Side-chain swaps in a nanobody against a Leisingera winged helix-turn-helix regulator

The starting design is a nanobody that sits against a largely helical surface of its target, a winged helix-turn-helix transcriptional regulator from an unclassified Leisingera. All structures and binding outcomes described here come from computational prediction, not from measurement.

Target sequence: MTDHSPEICRSECLLNGALEFFGDCWSLLIVRDLLQGPKQFSQILRMEEGISTGTLTNRLSRLVSLGVLARQVCENDRRAVSYELTDKGRALEPVLLEMALWMAEHTDTEFPPEDLEMLHGRAREICQTRMNRDG

Starting nanobody sequence: QVQLQESGGGLVQPGGSLRLSCAASGSISSSNAMGWYRQTPGNQRELVATITSSGSTYYADSLKGRFTISRENAENTVYLQMNSLKPEDTAIYYCKYTDLIAALYGEAYWGQGTQVTVSS

This is the structural model for those sequences.
């Protein structure tokens, strides 16, 4: 059953497809935390937003199966498992940046101007890299 | 991890001047911002001045012209020159460090705070 043709839930729209992957409240926050580097389950569980153990288990399993994360077992302690972003997962960074920038521009949320400049600076850097690669 | 070393506070008379400094060490990103926020009892921290590694500056509007922020990138050190000090400038001044990851996460590194007291 699970190895049949891909299930088309609602449409062939790419945005719909992205929401099937990341349209919950937790998946992109897990990606955010792993931008800092590899983390164990307990470290991710401590995120300020307060994810449950059951939800975290489910989301990590799904993100690994999608190739967004890699799960690593520590050689010296086989109970020690860490998660890290793959190259595919790191490619979500521009998505996170644009979501944060949209919030800063279109809502009443106060955001420190120096922090905004850090986000804008990175967004400009990514855009320049894409132009150089395509050019 | 980032550690912040603050100095330069103290007691000064109205109209006087002080210079604060803050040096960052540890895992410092080449693209970062540093500066100061201040806090009085019962109030939220408020922006005083920050400066990015590229040289962009941000000031609270009410402090513009009296306070000047500058930075020495080679040492990851920022300086706040505070002139024409008034009693309402009395506060704890906290050094702030941020970079891309901290900003995206909604976090920052903070110093322990430096008391500035302006009174006769």

Residues are numbered sequentially along each chain, without an antibody numbering scheme. The target's Glu114 is surrounded by the binder's Ala33 (CDR1), Tyr37 (framework), Thr50 and Tyr58 (CDR2), and Lys96 (CDR3). Tyr37 and Thr50 hydrogen-bond to it, while Lys96 forms salt bridges with both it and the adjacent Asp115. The rest of CDR3 reaches the target's Leu119, Arg122, Arg32, Asp33 and Gln36. Each trial alters the template, meaning the best design so far, and is compared with it.

Trial 1 examines Ser56Arg, Tyr58Phe and Leu100Val, and the prediction is enhanced binding. In CDR2, Ser56 has no steady contact, whereas Arg56 forms a salt bridge with the target's Glu117. Phe58 keeps the ring against the target's Pro113 and Glu114 and also reaches Glu117. In CDR3, Val100 exchanges the target's Leu119 for Met118 while retaining Arg122. The new charge pair plausibly helps, although credit cannot be divided, and all three swaps enter the template.

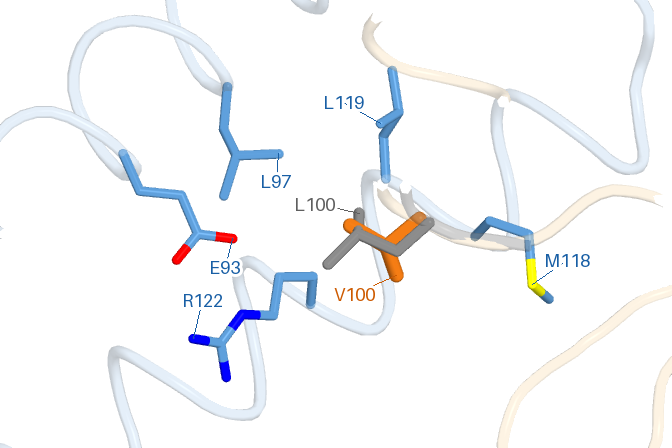
Leu100Val, with the old side chain in gray, the new one in orange and target residues, including Met118, Leu119 and Arg122, in blue. Only one of the repeated predictions is pictured each time, with dashes for its possible hydrogen bonds; some don't hold up in repeat predictions, and the text doesn't count them.

In trial 2, Asp99Trp, Leu104Gly and Tyr105His, all in CDR3, are predicted to be highly detrimental to binding. The variant cannot be placed on the target with confidence. In the template, Leu104 lies against the target's Leu96, Leu97 and Leu119, and Tyr105 hydrogen-bonds to the target's Asp33 and Lys39. Removing the leucine's hydrophobic side chain is one likely cost, but the altered ring and added tryptophan may also matter.

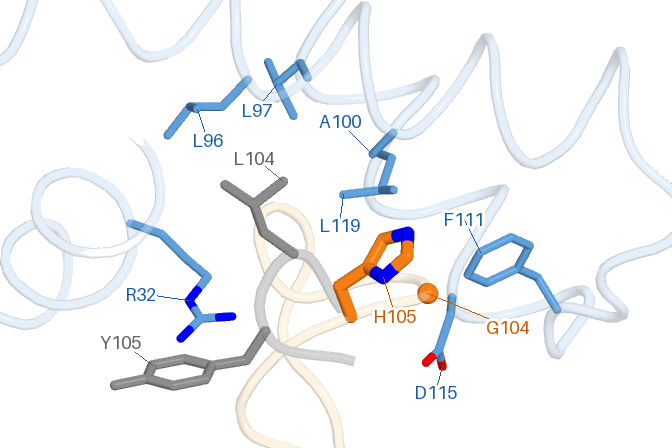
Tyr105His and Leu104Gly, laid onto the earlier design's pose, near the target's Arg32, Leu96, Leu97 and Leu119.

Following Thr52Arg, Phe58Arg and Val100Leu in trial 3, predicted affinity falls sharply, again without a reliable pose. The template's Thr52 rests on the target's Glu117 and Met118, and Phe58 covers its Pro113. Long, charged side chains may fit these CDR2 sites poorly despite the acidic surroundings, though the return to leucine is not tested separately.

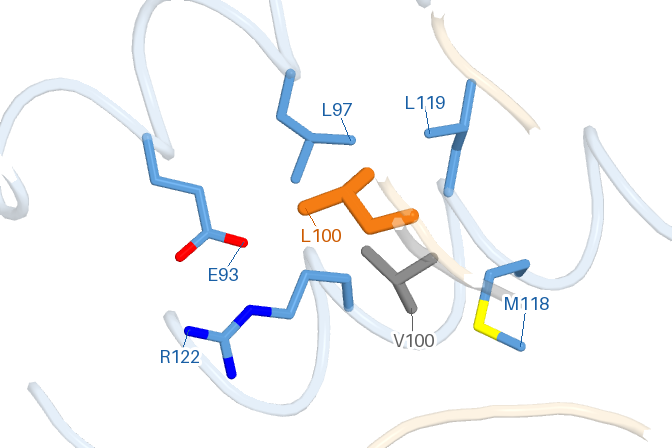
Val100Leu beside the target's Leu97, Met118, Leu119 and Arg122.

Trial 4 tests Ala33Pro, Arg56Ser and Phe58Tyr, which are predicted to reduce binding. Pro33 meets the target's Glu114 and Met118 just as alanine does. However, Ser56 gives up the salt bridge to the target's Glu117, Tyr58 no longer reaches that residue, and the binder's Tyr37 loses its hold on Glu114. A new hydrogen bond from the binder's Thr52 to Glu117 apparently does not compensate.

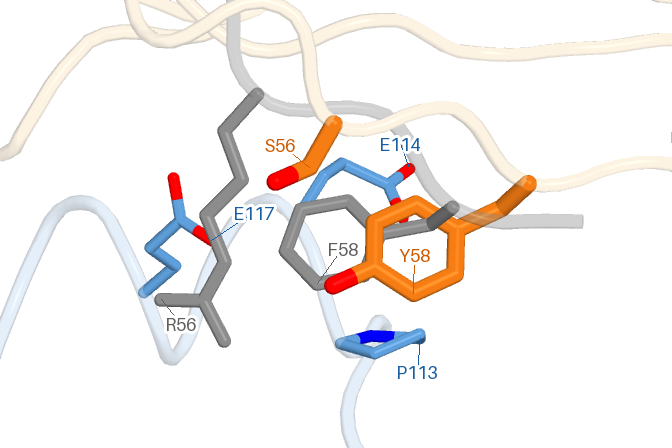
Phe58Tyr and Arg56Ser beside the target's Pro113, Glu114 and Glu117.

For binding to the target, trial 5's Ser31Phe, Arg56Ser and Phe58Tyr are strongly unfavorable in the prediction. In CDR1, Ser31 only grazes the target's Met118, whereas Phe31 lies against Met118, Gly121 and Arg122. The Glu117 salt bridge is again missing, and the binder's Thr50 loses its hydrogen bond to the target's Glu114. Added surface at the edge seems a poor exchange for these polar interactions.

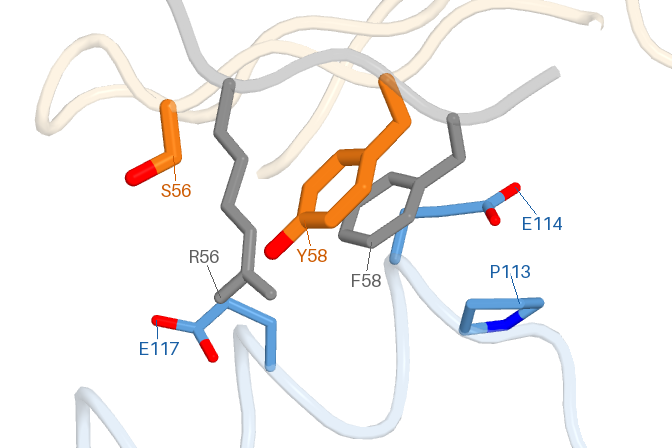
Phe58Tyr and Arg56Ser with the target's Pro113, Glu114 and Glu117.

With Lys96Ala and Leu104Ala in trial 6, modelled affinity drops far below the template's. Ala96 cannot replace the salt bridges to the target's Glu114 and Asp115. The nanobody adopts a different pose, in which Ala104 meets the target's Arg32 instead of the three leucines. Either original side chain, or both, may be needed to anchor CDR3.

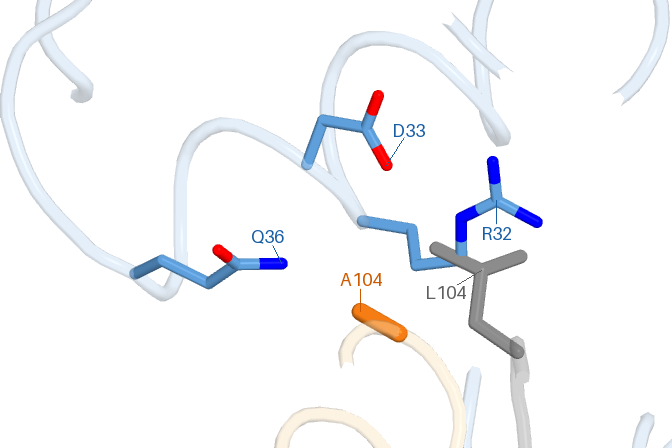
Leu104Ala, with the old binder laid onto the new pose, near the target's Arg32, Asp33 and Gln36.

Trial 7 looks at Tyr105Lys alone, and the predicted result is stronger binding. Tyrosine hydrogen-bonds to the target's Asp33 and Lys39. Lysine instead forms a salt bridge with Asp33 and a hydrogen bond with Gln36, while still lying along Arg32. A flexible positive side chain appears to suit this aspartate better than a neutral ring does. Lys105 joins the template.

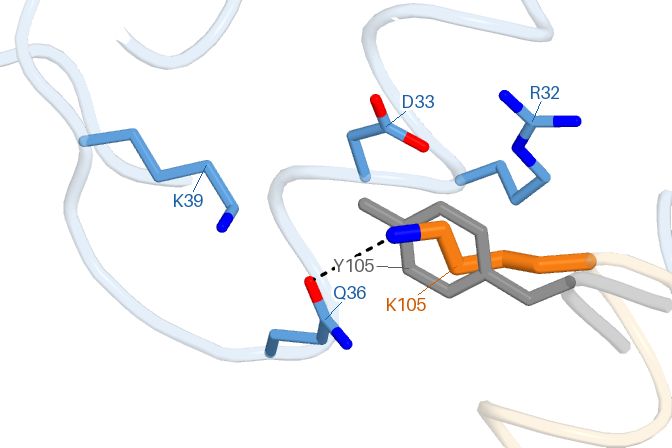
Tyr105Lys among the target's Arg32, Asp33, Gln36 and Lys39.

In trial 8, Asn32Ile, Asp99Glu and Ala103Ile are computed to be very harmful to binding. Binder positions 32 and 99 only skim the target before and after. Ile103 adds the target's Phe111 and Met118 to alanine's contacts with Asp115 and Leu119, but the binder's Ala33, Tyr37 and Thr50 all lose interactions with the target's Glu114. The extra bulk may push the nanobody out of its seat.

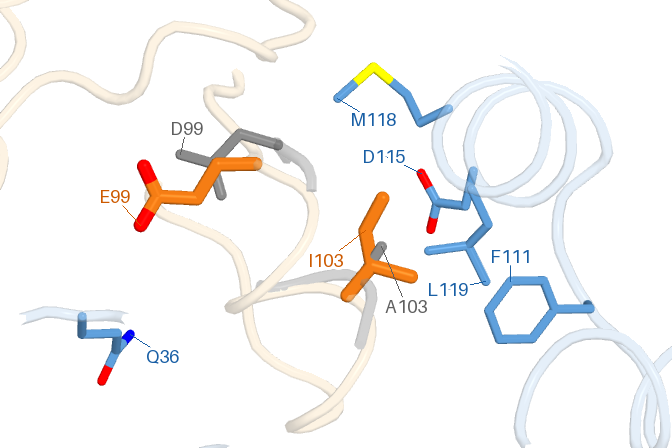
Ala103Ile and Asp99Glu near the target's Gln36, Phe111, Asp115, Met118 and Leu119.

Predicted affinity after Asp99Ala, in trial 9, stays about the same. Both side chains merely brush the target's Met118, which suggests that the aspartate contributes little. The binder's Leu104 loses contact with the target's Leu97 at no evident cost. The template keeps Asp99.

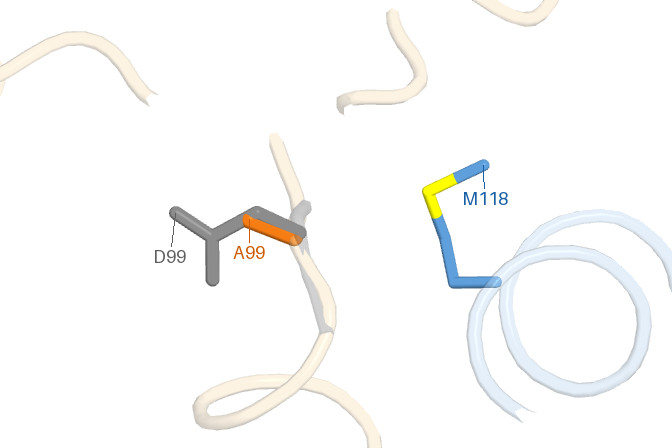
Asp99Ala beside the target's Met118.

Trial 10 pairs Thr52Ile with Phe58Arg, and the prediction is weaker binding. Ile52 shifts from the target's Met118 toward Glu114. Arg58 still covers the target's Pro113 and Glu114, but forms no salt bridge and loses Glu117. The binder's Ala33, Tyr37 and Thr50 again loosen around Glu114, so a positive charge placed near acidic residues does not appear sufficient in itself.

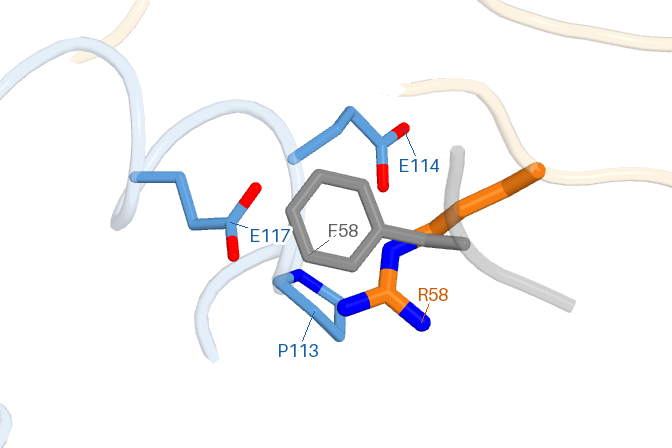
Phe58Arg beside the target's Pro113, Glu114 and Glu117.

For binding, Ala33Ile in trial 11 is predicted to be detrimental. Isoleucine touches the same target residues as alanine, Glu114 and Met118. Around it, however, Glu114 loses its packing with the binder's Tyr37, its hydrogen bond with Thr50 and its salt bridge with Lys96. This single swap suggests that a larger side chain crowds the glutamate away from its partners, a cost that new contacts from the binder's Ser31 and Val100 do not repay.

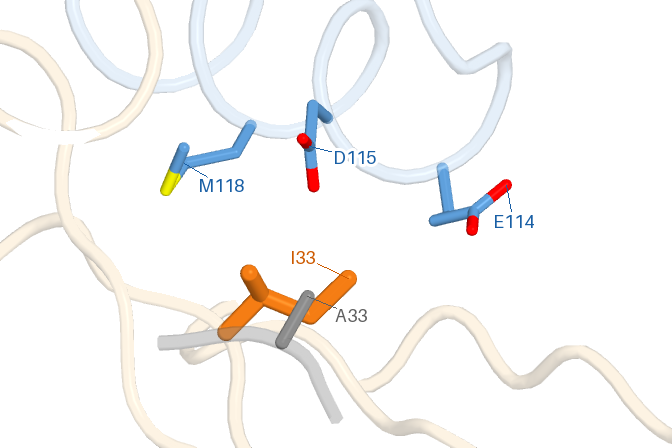
Ala33Ile against the target's Glu114, Asp115 and Met118.

Following Thr52Arg and Thr98His in trial 12, computed affinity decreases. His98 gains a hydrogen bond to the target's Asp115, which threonine hardly reaches. Arg52, however, leaves the target's Glu117 for Met118 and Gly121, and both it and the binder's Arg56 end up near the target's Arg124. Repulsion there, together with lost contacts around Glu114, probably outweighs the new bond.

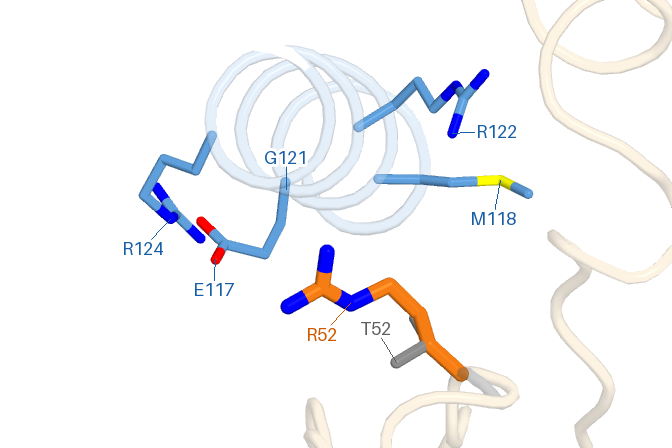
Thr52Arg, with the old binder laid onto the new pose, near the target's Glu117, Met118, Gly121 and Arg124.

Trial 13 examines Thr52Asn, which is predicted to reduce binding. Threonine sits against the target's Glu117 and Met118, whereas asparagine makes only glancing contact with either. The binder's Tyr37 and Ala103 also lose packing, on the target's Glu114 and Leu119 respectively. Threonine's compact, branched shape seems to fit this spot better than the more polar amide.

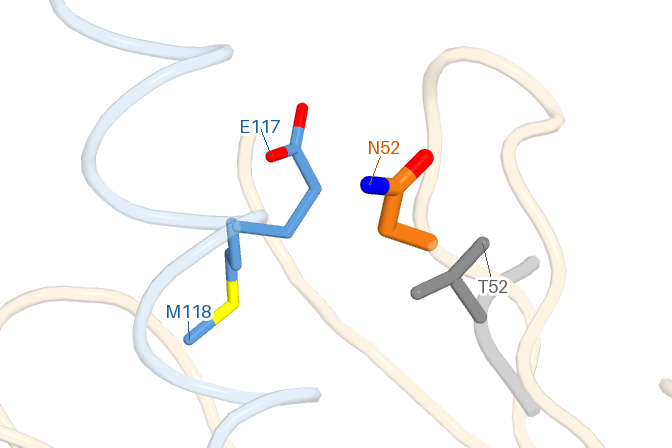
Thr52Asn beside the target's Glu117 and Met118.

In trial 14, Thr98Asn and Ile101Tyr are predicted to be beneficial for binding. Asn98 turns a marginal CDR3 position into one that hydrogen-bonds to the target's Asp115 and rests on Met118. Tyr101 keeps isoleucine's contacts with the target's Leu35 and Gln36 and extends to Glu93, forming another hydrogen bond. Each supplies a donor to an acidic residue, though their separate contributions are unknown. Both are carried into the template.

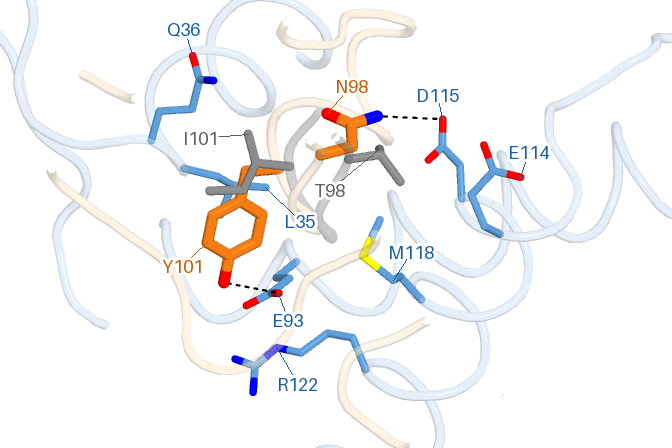
Ile101Tyr and Thr98Asn with the target's Leu35, Gln36, Glu93, Asp115 and Met118.

With Phe58Tyr, Val100Ile and Ala103Val in trial 15, predicted affinity decreases steeply. Ile100 adds contacts with the target's Leu97 and Leu119, and Val103 with its Phe111 and Leu119. Meanwhile, the binder's Tyr58 and Thr52 lose the target's Glu117, and Tyr37 and Thr50 lose interactions with Glu114. As in trial 8, a bulkier CDR3 gains hydrophobic contact, possibly by displacing the polar center of the interface.

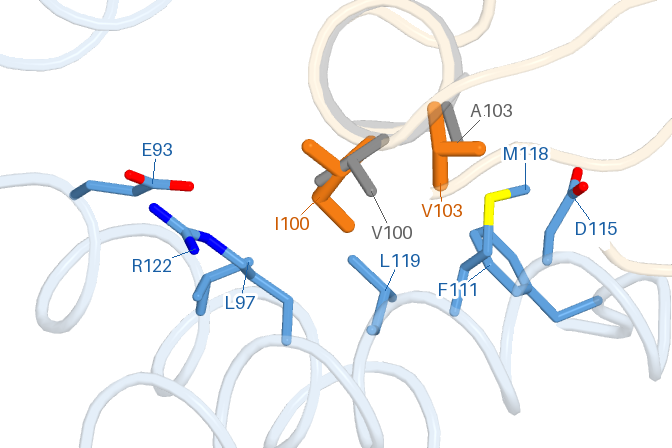
Val100Ile and Ala103Val near the target's Leu97, Phe111, Asp115, Met118 and Leu119.

Trial 16 tests Arg56Ser, Tyr101Ile and Lys105Tyr, and the modelled effect is weaker binding. These returns to the starting residues remove the salt bridges to the target's Glu117 and Asp33 and the hydrogen bonds to its Glu93 and Gln36. Ile101 and Tyr105 still lie against the target, which suggests that packing alone does not replace those polar pairings.

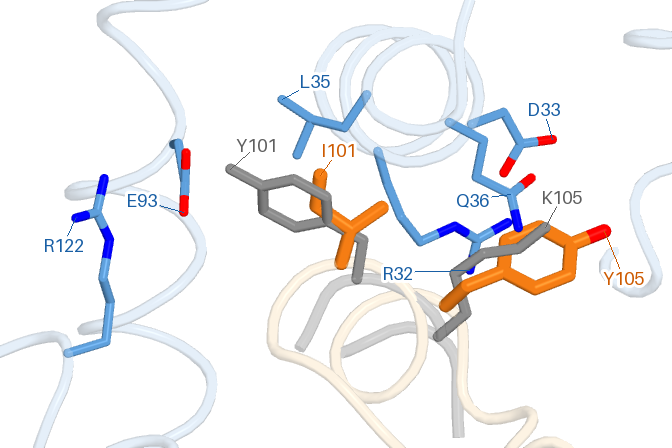
Lys105Tyr and Tyr101Ile near the target's Arg32, Asp33, Leu35, Gln36 and Glu93.

For binding, Ala33Leu, Phe58Ala and Asn98Thr in trial 17 carry a large predicted penalty. Leu33 keeps the target's Glu114 but loses Met118, Ala58 has no steady contact where the ring covered the target's Pro113, and Thr98 gives up the hydrogen bond to its Asp115. The binder's Thr50 also loses its bond to Glu114. The acidic stretch is loosened at several points, and no single swap can be blamed.

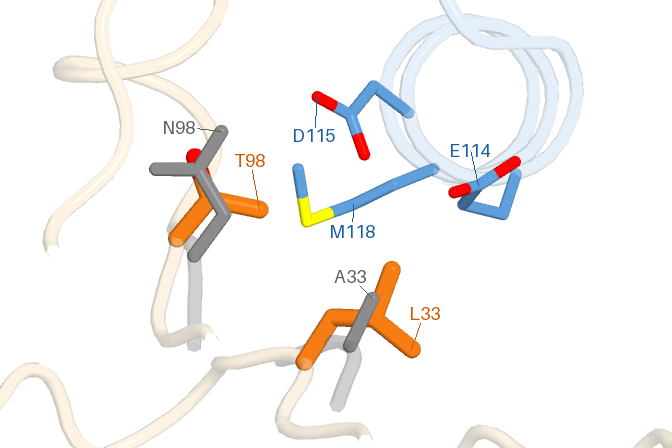
Ala33Leu and Asn98Thr beside the target's Glu114, Asp115 and Met118.

Following Thr52Asn, Lys96Arg and Lys105Val in trial 18, expected affinity is lower than the template's. Arg96 preserves the salt bridges to the target's Glu114 and Asp115, and Asn52 now hydrogen-bonds to Glu117 and the Glu114 backbone. Val105, however, retains only the target's Arg32, losing Asp33 and Gln36. The binder's Arg56 also loses its salt bridge and Thr50 its hydrogen bond, and these losses likely exceed the gains.

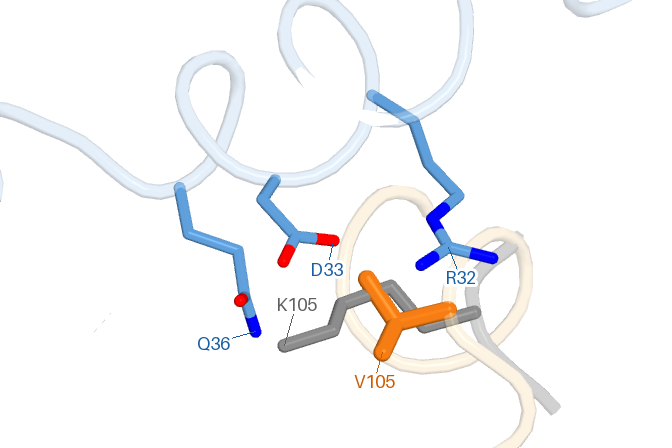
Lys105Val beside the target's Arg32, Asp33 and Gln36.

The best design overall is the template from trial 14, carrying Ser56Arg, Tyr58Phe, Thr98Asn, Leu100Val, Ile101Tyr and Tyr105Lys. It is predicted to bind far better than the starting nanobody, and its interface is modelled with confidence.

Final nanobody sequence: QVQLQESGGGLVQPGGSLRLSCAASGSISSSNAMGWYRQTPGNQRELVATITSSGRTFYADSLKGRFTISRENAENTVYLQMNSLKPEDTAIYYCKYNDVYAALKGEAYWGQGTQVTVSS

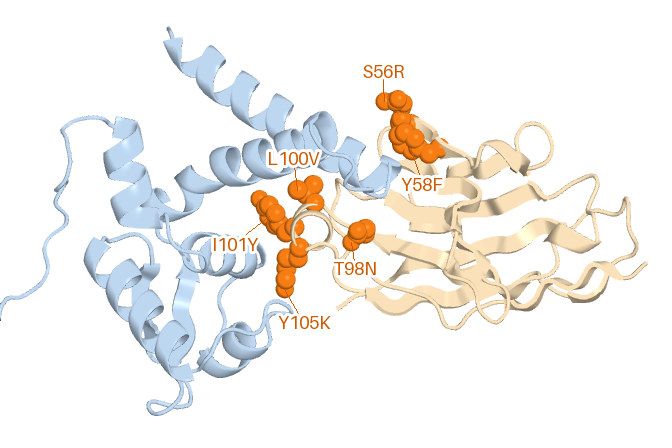
The whole final complex, with the target in pale blue, the binder in pale orange and side chains that differ from the start as orange spheres.

The predictions favor a binder that gives the target's acidic residues well-placed partners. The target's Glu114 is central, held by hydrogen bonds from the binder's Tyr37 and Thr50 and by Lys96, which also pairs with the target's Asp115. Around this center, the preferred design has positive side chains at binder positions 56 and 105, facing the target's Glu117 and Asp33, and hydrogen-bond donors at 98 and 101, facing its Asp115 and Glu93. The binder's Phe58, Val100 and Leu104 supply nonpolar packing on the target's Pro113, Met118, Leu97 and Leu119.

The predictions also favor keeping alanine at binder position 33 and threonine at 52, while position 99 tolerates alanine. On evidence from combined swaps, they disfavor enlarging positions 100 and 103, replacing the ring at 58, and trimming 96 and 104. Above all, they argue against bulk that adds contact elsewhere while loosening the hold on the target's Glu114.